Nanobody design against flagellar protein FliS

The target was FliS from Bacillales, a chaperone for flagellin export. The sequence used, which may represent a single domain of the protein, was: MAIINPYQTYQQNSVMTASPQELTLMLYSGSVKFIKIAKRAMNDKNFQEKNTNIIKAQNIILELRSTLNSDIDMSTGLEQMYEYMYSRLLEANMKNDLEALEEVETLMTDMRNTWKQAMALARKN

The site was a mostly helical surface where methionines, leucines and aromatic residues lay alongside polar and acidic side chains. All structures and binding effects described here were computed rather than measured.

The starting binder was a 115-residue nanobody, numbered sequentially along the chain rather than by an antibody scheme: QLQLVESGGGLVQAGGSMRLSCAASRNVRGLFMGWHRQAPGKQRELVAKIWSTWKDYADSVKGRFTISRDNTKNTVYLQMNSLKVEDTAVYYCAAENFVIQKIYWGQGTQVTVSS

The two are predicted to dock like this:
Amino acid sequence: MAIINPYQTYQQNSVMTASPQELTLMLYSGSVKFIKIAKRAMNDKNFQEKNTNIIKAQNIILELRSTLNSDIDMSTGLEQMYEYMYSRLLEANMKNDLEALEEVETLMTDMRNTWKQAMALARKN
Amino acid sequence: QLQLVESGGGLVQAGGSMRLSCAASRNVRGLFMGWHRQAPGKQRELVAKIWSTWKDYADSVKGRFTISRDNTKNTVYLQMNSLKVEDTAVYYCAAENFVIQKIYWGQGTQVTVSS
């Protein structure tokens, strides 16, 4: 069946060719990108673009949450972190709170860098 | 293999304070670090967790407990103030590597709060 949403086509193609670890890295990187765009849009008072990009970042967080195994204790920290970031993005969007965007950007960047470093170490070993 | 060793537990009177320490055998940067506790007859529950700039606490300890870490010493702390009898439990340090989905547990340290 043809895919009519270009973003959905990109996501599906990436999943079919990417490992689970590469998919996760792409999701972290994508969320950081959308948050950066939202920050610039907020500073430029382009509130429509800000809203669109915050929602895109929130949708990535929902995707990340869907990959968690809620039956295992070791996913509890990630689930709580993702829920926090989703809520902070909602607050940032509602109040035009640049500091909330910067907080989530920092957390997501740290997660991306941690994931990337672990993937690089796994390849050497 | 990551090893975690808790210390600082013991007996304390209600209203008192106590600080728990968790020494890790190697670098814990990039890990979720946390404290869990298990009271007699109860399931183990999360007390506090720290990662990057983010901290989270169980509702029962908010405002009374503070988690912190010193990455140069590979050590995580739990400062417990205004202790209550219901805080009596074995406290476990935990480290969660979210990339490989593995959690490491310490042996636990007993905290007993007397009235």

In the starting model, the binder's CDR1 residue Phe32 rested on target Gly77, Leu78 and Met81. In CDR2, Trp51 and Trp54 also met target Met81, and Ser52 hydrogen-bonded to target Asp110. In CDR3, Phe98 and Val99 both lay against target Trp115, while Glu96, Gln101 and Ile103 gathered around target Met74. Each trial edited the best design so far, called the template, and was compared with it.

1. Evaluated V99Y. This binder was predicted to bind more strongly than the template. Val99 in CDR3 had touched target Trp115 and Ala118, and tyrosine kept both while extending to target Gln21 and Met119. The larger ring probably covered helical surface that valine was too short to reach. Elsewhere, binder Glu96 gained contact with target Thr76, while binder Ser52 and Trp54 lost their packing against target Asp110 and Leu107, respectively. V99Y was carried forward.

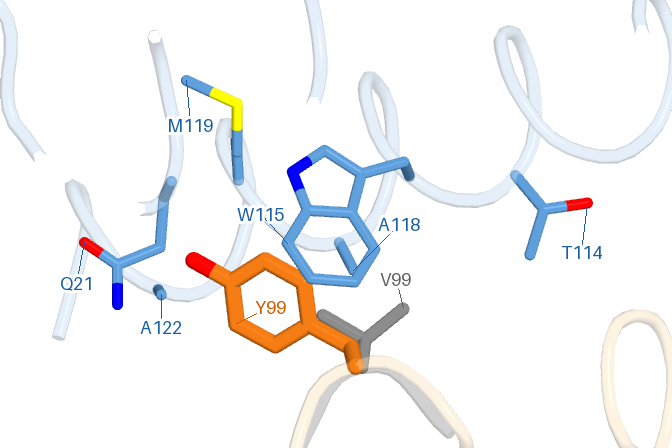
V99Y, with the old side chain in gray, the new one in orange and target residues including Gln21, Trp115, Ala118 and Met119 in blue. The close-ups each come from a single predicted structure, whose polar contacts are dashed; the description keeps to bonds found in a majority of the models.

2. Carrying Y99P, the binder formed a predicted interaction with the target that was weaker than the template's. Proline retained target Trp115 and Ala118 and added Thr114, but gave up Gln21 and Met119. Binder Lys49 also lost a hydrogen bond to the backbone of target Ser75, although binder Ser52 regained its packing against target Asp110. The shorter reach or the lost bond may have mattered in this template. Tyr99 stayed.

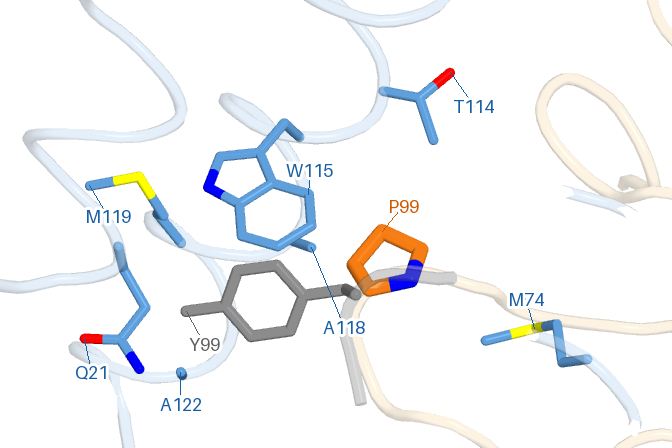
Y99P beside target Gln21, Thr114, Trp115, Ala118 and Met119.

3. Relative to the template, Y99L/I103Y was predicted to strongly disfavor complex formation. Binder Tyr99 had covered the patch around target Trp115, whereas binder Ile103 had only grazed target Asp73 and Thr76. The variant could not be placed reliably on the target, so there were no new contacts to interpret. Either the loss of the ring at 99 or the added bulk at 103 could have been responsible, and neither edit was kept.

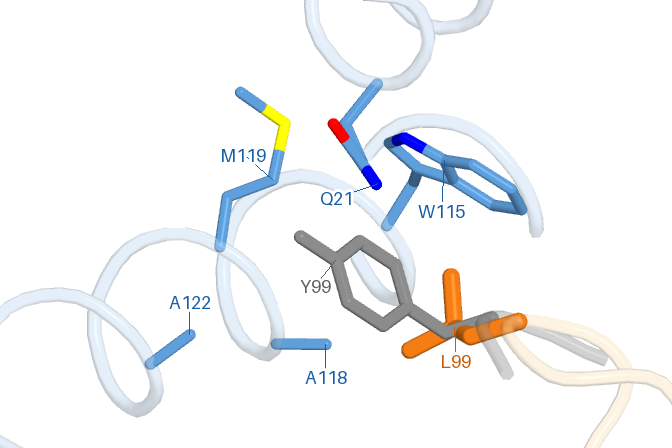
Y99L with target Gln21, Trp115, Ala118, Met119 and Ala122.

4. The edits were W51S/I103W, and the binder's modelled hold on the target became far looser. Trp51 in CDR2 had lain against target Met81, Asp110, Met111 and Thr114, while binder Ile103 sat at the margin. Again, no trustworthy bound arrangement emerged. Serine would have removed most of the nonpolar surface facing the methionines, but this trial also shared an aromatic residue at 103 with the previous one, so the cause remained open. The template was unchanged.

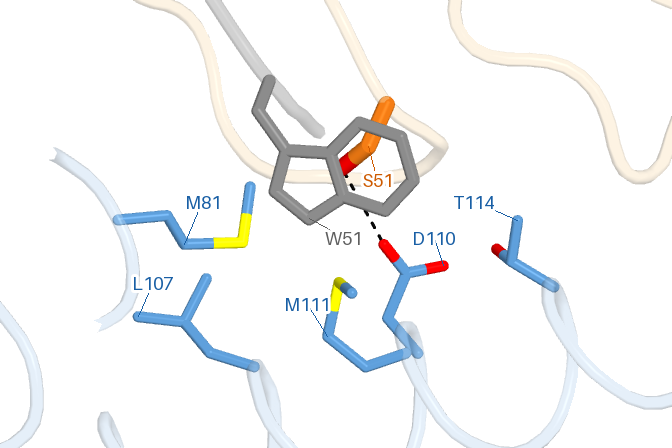
W51S with target Met81, Leu107, Asp110, Met111 and Thr114.

5. The predicted affinity of the W51F variant, set against the template, came out ahead. Phenylalanine preserved the contacts with target Met81, Asp110 and Met111 and let go of Thr114. Nearby, binder Ser52 again packed against target Asp110, and binder Trp54 against target Leu107. Aromatic rings pair well with flexible, sulfur-bearing methionine side chains, and the smaller ring may have kept that pairing while letting the rest of CDR2 settle closer. W51F joined the template.

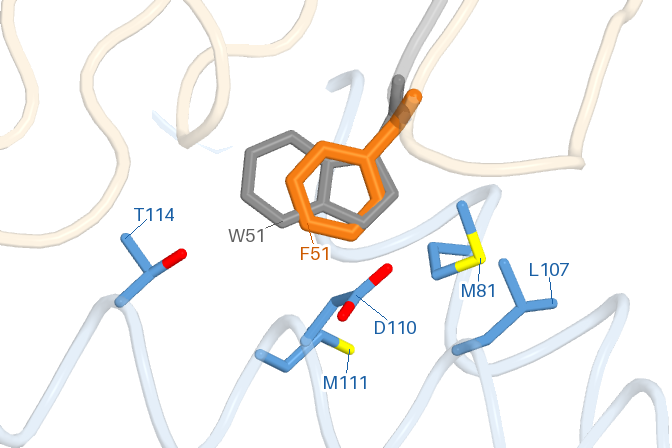
W51F among target Met81, Leu107, Asp110, Met111 and Thr114.

6. Evaluated D56W. This binder was predicted to bind about as strongly as the template. Asp56 in CDR2 had scarcely reached target Gln80, whereas tryptophan both lay against it and formed a hydrogen bond. The added contact brought no evident benefit, perhaps because a bond to a polar side chain largely replaces one with water. The edit was not kept.

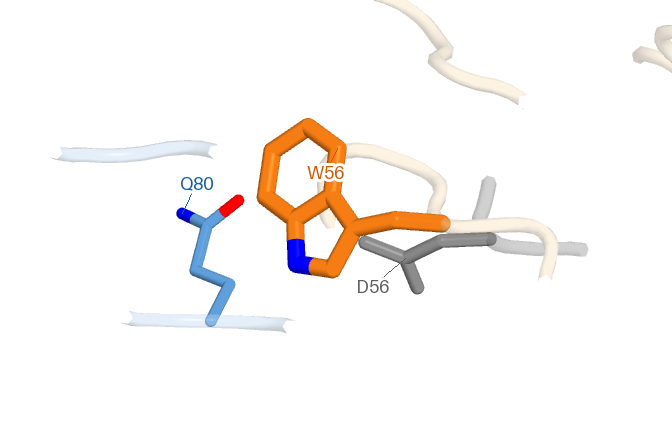
D56W beside target Gln80.

7. Carrying N97D/I103T, the binder formed a stronger computed interaction with the target than the template did. CDR3 position 97 made no persistent target contact as either asparagine or aspartate. Binder Ile103 had brushed target Asp73 and Met74, and threonine had no lasting contact at all. The contacts therefore did not explain the gain, and neither edit could be credited alone, though an effect on the shape of the loop was possible. Both were carried forward.

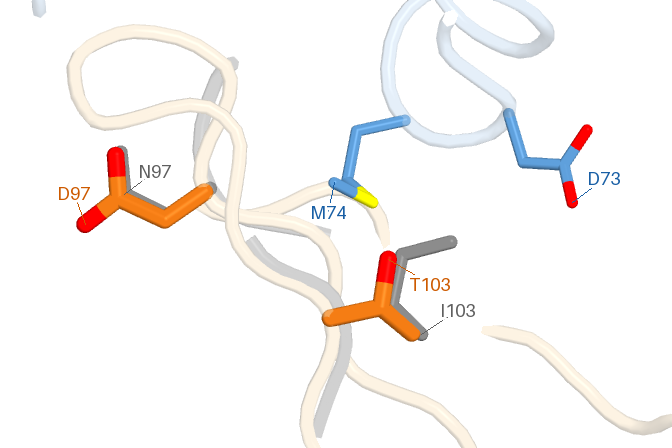
N97D/I103T with target Asp73 and Met74.

8. Relative to the template, K102A seemed to leave predicted complex formation essentially unaffected. Neither lysine nor alanine at this CDR3 position engaged the target steadily, which suggested that the long, positively charged side chain contributed little. The template kept Lys102.

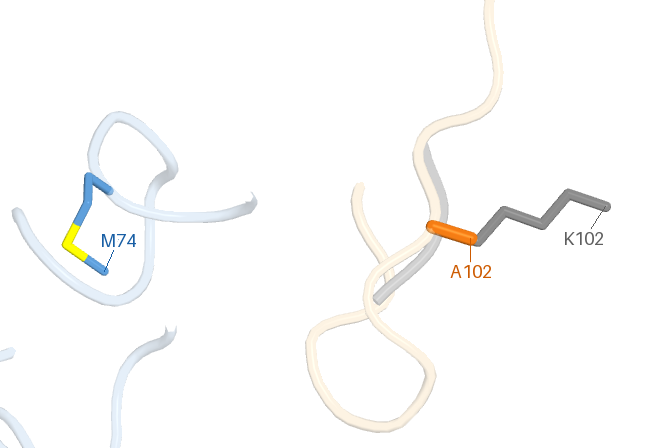
K102A with target Met74.

9. The edit was D56N, and the binder's expected hold on the target was neither appreciably tighter nor looser. Asparagine turned the glancing contact of binder Asp56 with target Gln80 into a hydrogen bond. Amides can both donate and accept such bonds, making them natural partners, but as with tryptophan, bonding to this glutamine was not enough to improve the design. The edit was not adopted from this trial.

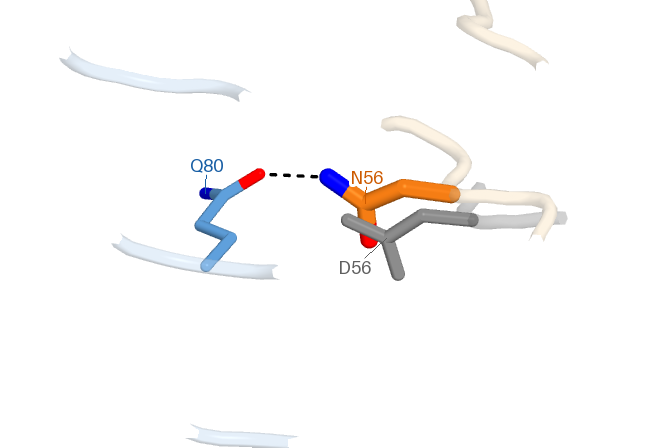
D56N beside target Gln80.

10. The computed affinity of the F51W/E96D variant came out behind that of the template. Tryptophan at 51 touched target Met81, Asp110 and Met111, as phenylalanine had. In CDR3, Glu96 had skimmed the target from Ser75 to Leu78, while the shorter aspartate rested on target Met74. Binder Phe32 lost contact with target Gly77. Trial 5 made the return to tryptophan the likelier cause, although the edits were not separated here. The pair was dropped.

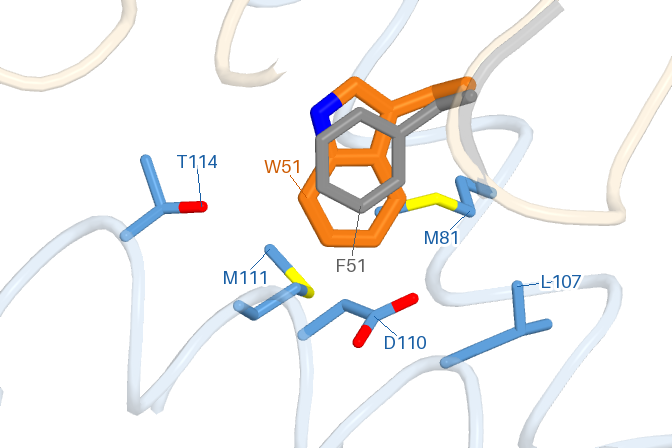
F51W among target Met81, Leu107, Asp110, Met111 and Thr114.

11. Evaluated L31F/D56N/E96D. This binder was predicted to bind more strongly than the template. CDR1 position 31 had no stable target contact before or after. Binder Asn56 hydrogen-bonded to target Gln80 and binder Asp96 met target Met74, each replacing a marginal contact. Binder Gln101 gained target Ile72, and binder Phe32 again lost target Gly77, so that loss was compatible with improvement. D56N had been neutral alone, which pointed toward L31F, E96D or the combination without deciding among them. All three entered the template.

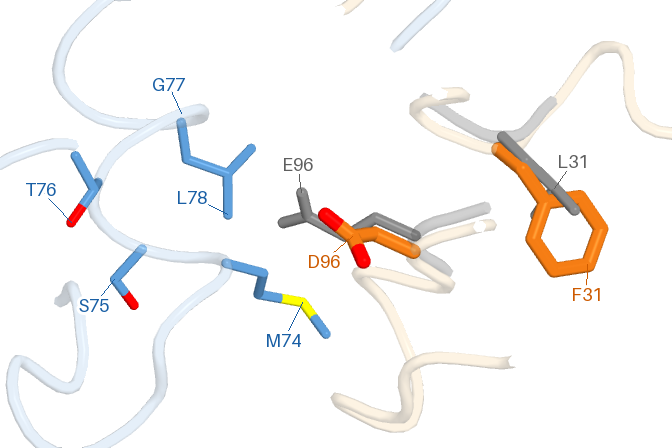
L31F/E96D with the target stretch from Met74 to Leu78.

12. Carrying F51L, the binder formed a predicted interaction far weaker than the template's. Leucine still touched target Met81 and Met111 but no longer reached Asp110. Binder Phe98 lost target Tyr28, and new contacts of binder Phe32 with target Gly77 and binder Tyr99 with target Ala122 did not compensate. This single edit suggested that hydrophobicity was insufficient at 51, and that a flat ring filled the space better than a branched chain. Phe51 stayed.

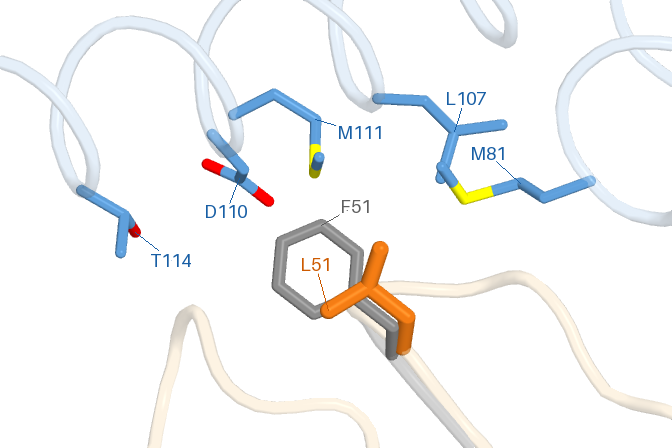
F51L among target Met81, Leu107, Asp110, Met111 and Thr114.

13. Relative to the template, K102R appeared to make little difference to modelled complex formation. Arginine preserved the positive charge and, like lysine in this template, made only fleeting contact with target Met74. Together with the alanine trial, this marked binder position 102 as tolerant. The edit was not kept.

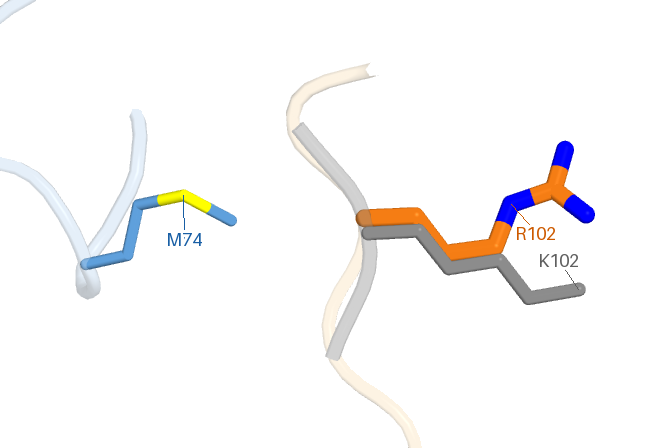
K102R beside target Met74.

14. The edit was Y99P, now on a later template, and the binder's predicted hold on the target stayed about the same. As in trial 2, proline traded target Gln21 and Met119 for Thr114 while keeping Trp115 and Ala118. Binder Phe98 also lost target Tyr28. The intervening edits may have made tyrosine's reach less important, and this time no hydrogen bond from binder Lys49 was lost. The same local exchange thus had different consequences in different backgrounds. Tyr99 was retained.

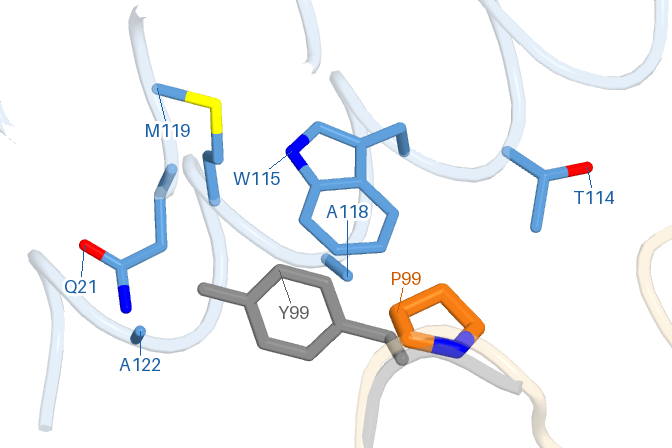
Y99P with target Gln21, Thr114, Trp115, Ala118 and Met119.

15. The predicted affinity of the F98Y variant, set against the template, came out roughly even. Phe98 in CDR3 had nestled among target Tyr28, Leu78, Met111, Thr114 and Trp115. Tyrosine instead lay against target Met74 and Leu78 and hydrogen-bonded to their backbone. A hydroxyl in nonpolar surroundings needs a partner, and the new bonds may have offset the packing that was given up. The template kept Phe98.

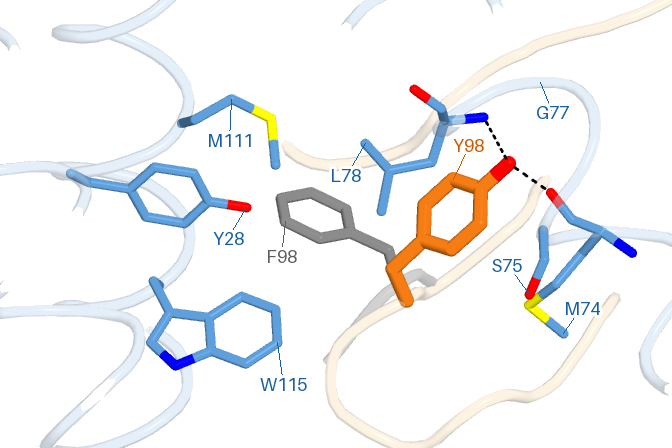
F98Y among target Tyr28, Met74, Leu78, Met111 and Trp115.

16. Evaluated K55T/F98I/Y99P. This binder was expected to bind about as strongly as the template. CDR2 position 55 had no sustained target contact with either side chain. Binder Ile98 kept only target Trp115 from phenylalanine's partners and added Met74, while binder Pro99 again exchanged target Gln21 and Met119 for Thr114. Binder Trp54 gained target Gly77. The contacts did not clearly explain why the reduced CDR3 packing was tolerated, though both positions still presented nonpolar side chains to target Trp115. The edits were not carried forward.

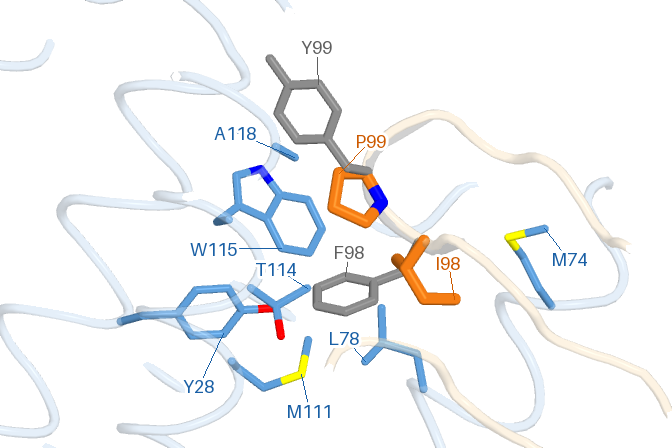
F98I/Y99P with target Tyr28, Met74, Leu78, Met111, Thr114, Trp115 and Ala118.

The best design overall came from trial 11 and carried L31F/W51F/D56N/E96D/N97D/V99Y/I103T. It was predicted to bind far better than the starting nanobody, and its interface was modelled with confidence. Its sequence was: QLQLVESGGGLVQAGGSMRLSCAASRNVRGFFMGWHRQAPGKQRELVAKIFSTWKNYADSVKGRFTISRDNTKNTVYLQMNSLKVEDTAVYYCAADDFYIQKTYWGQGTQVTVSS

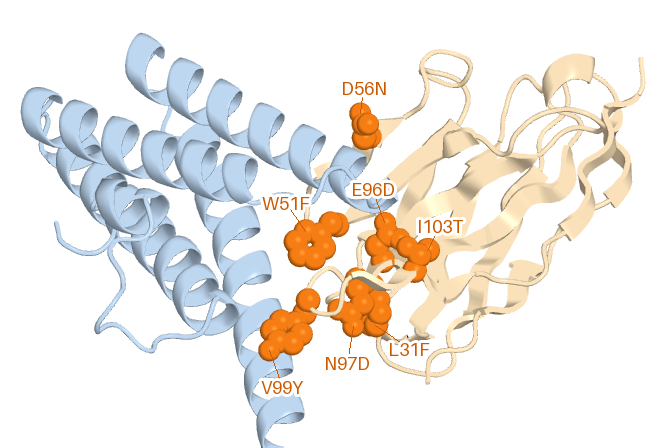
The whole final complex, with the target in pale blue, the binder in pale orange and the side chains that differ from the start as orange spheres.

The predictions favored a binder that laid aromatic side chains across the methionine-rich helices of FliS. Binder Phe32, Phe51 and Trp54 surrounded target Met81, with binder Ser52 supplying a hydrogen bond to target Asp110. Of these, only position 51 was varied, and it preferred phenylalanine to tryptophan and, by a wide margin, to leucine. Binder Phe98 and Tyr99 covered the patch around target Trp115. Tyrosine improved on valine at 99, but this patch was forgiving in the final template, accepting proline at 99, tyrosine at 98 and, in combination, isoleucine at 98.

At the margins, the predictions favored Asp97 with Thr103, and Phe31 with Asn56 and Asp96, each supported only as a group of binder edits. Adding a hydrogen bond to target Gln80 or changing binder position 102 gave no predicted gain alone. The choices to avoid were replacing the ring at 51 with a smaller nonaromatic side chain and, less certainly, placing a bulky aromatic residue at 103, which was only tried alongside other edits.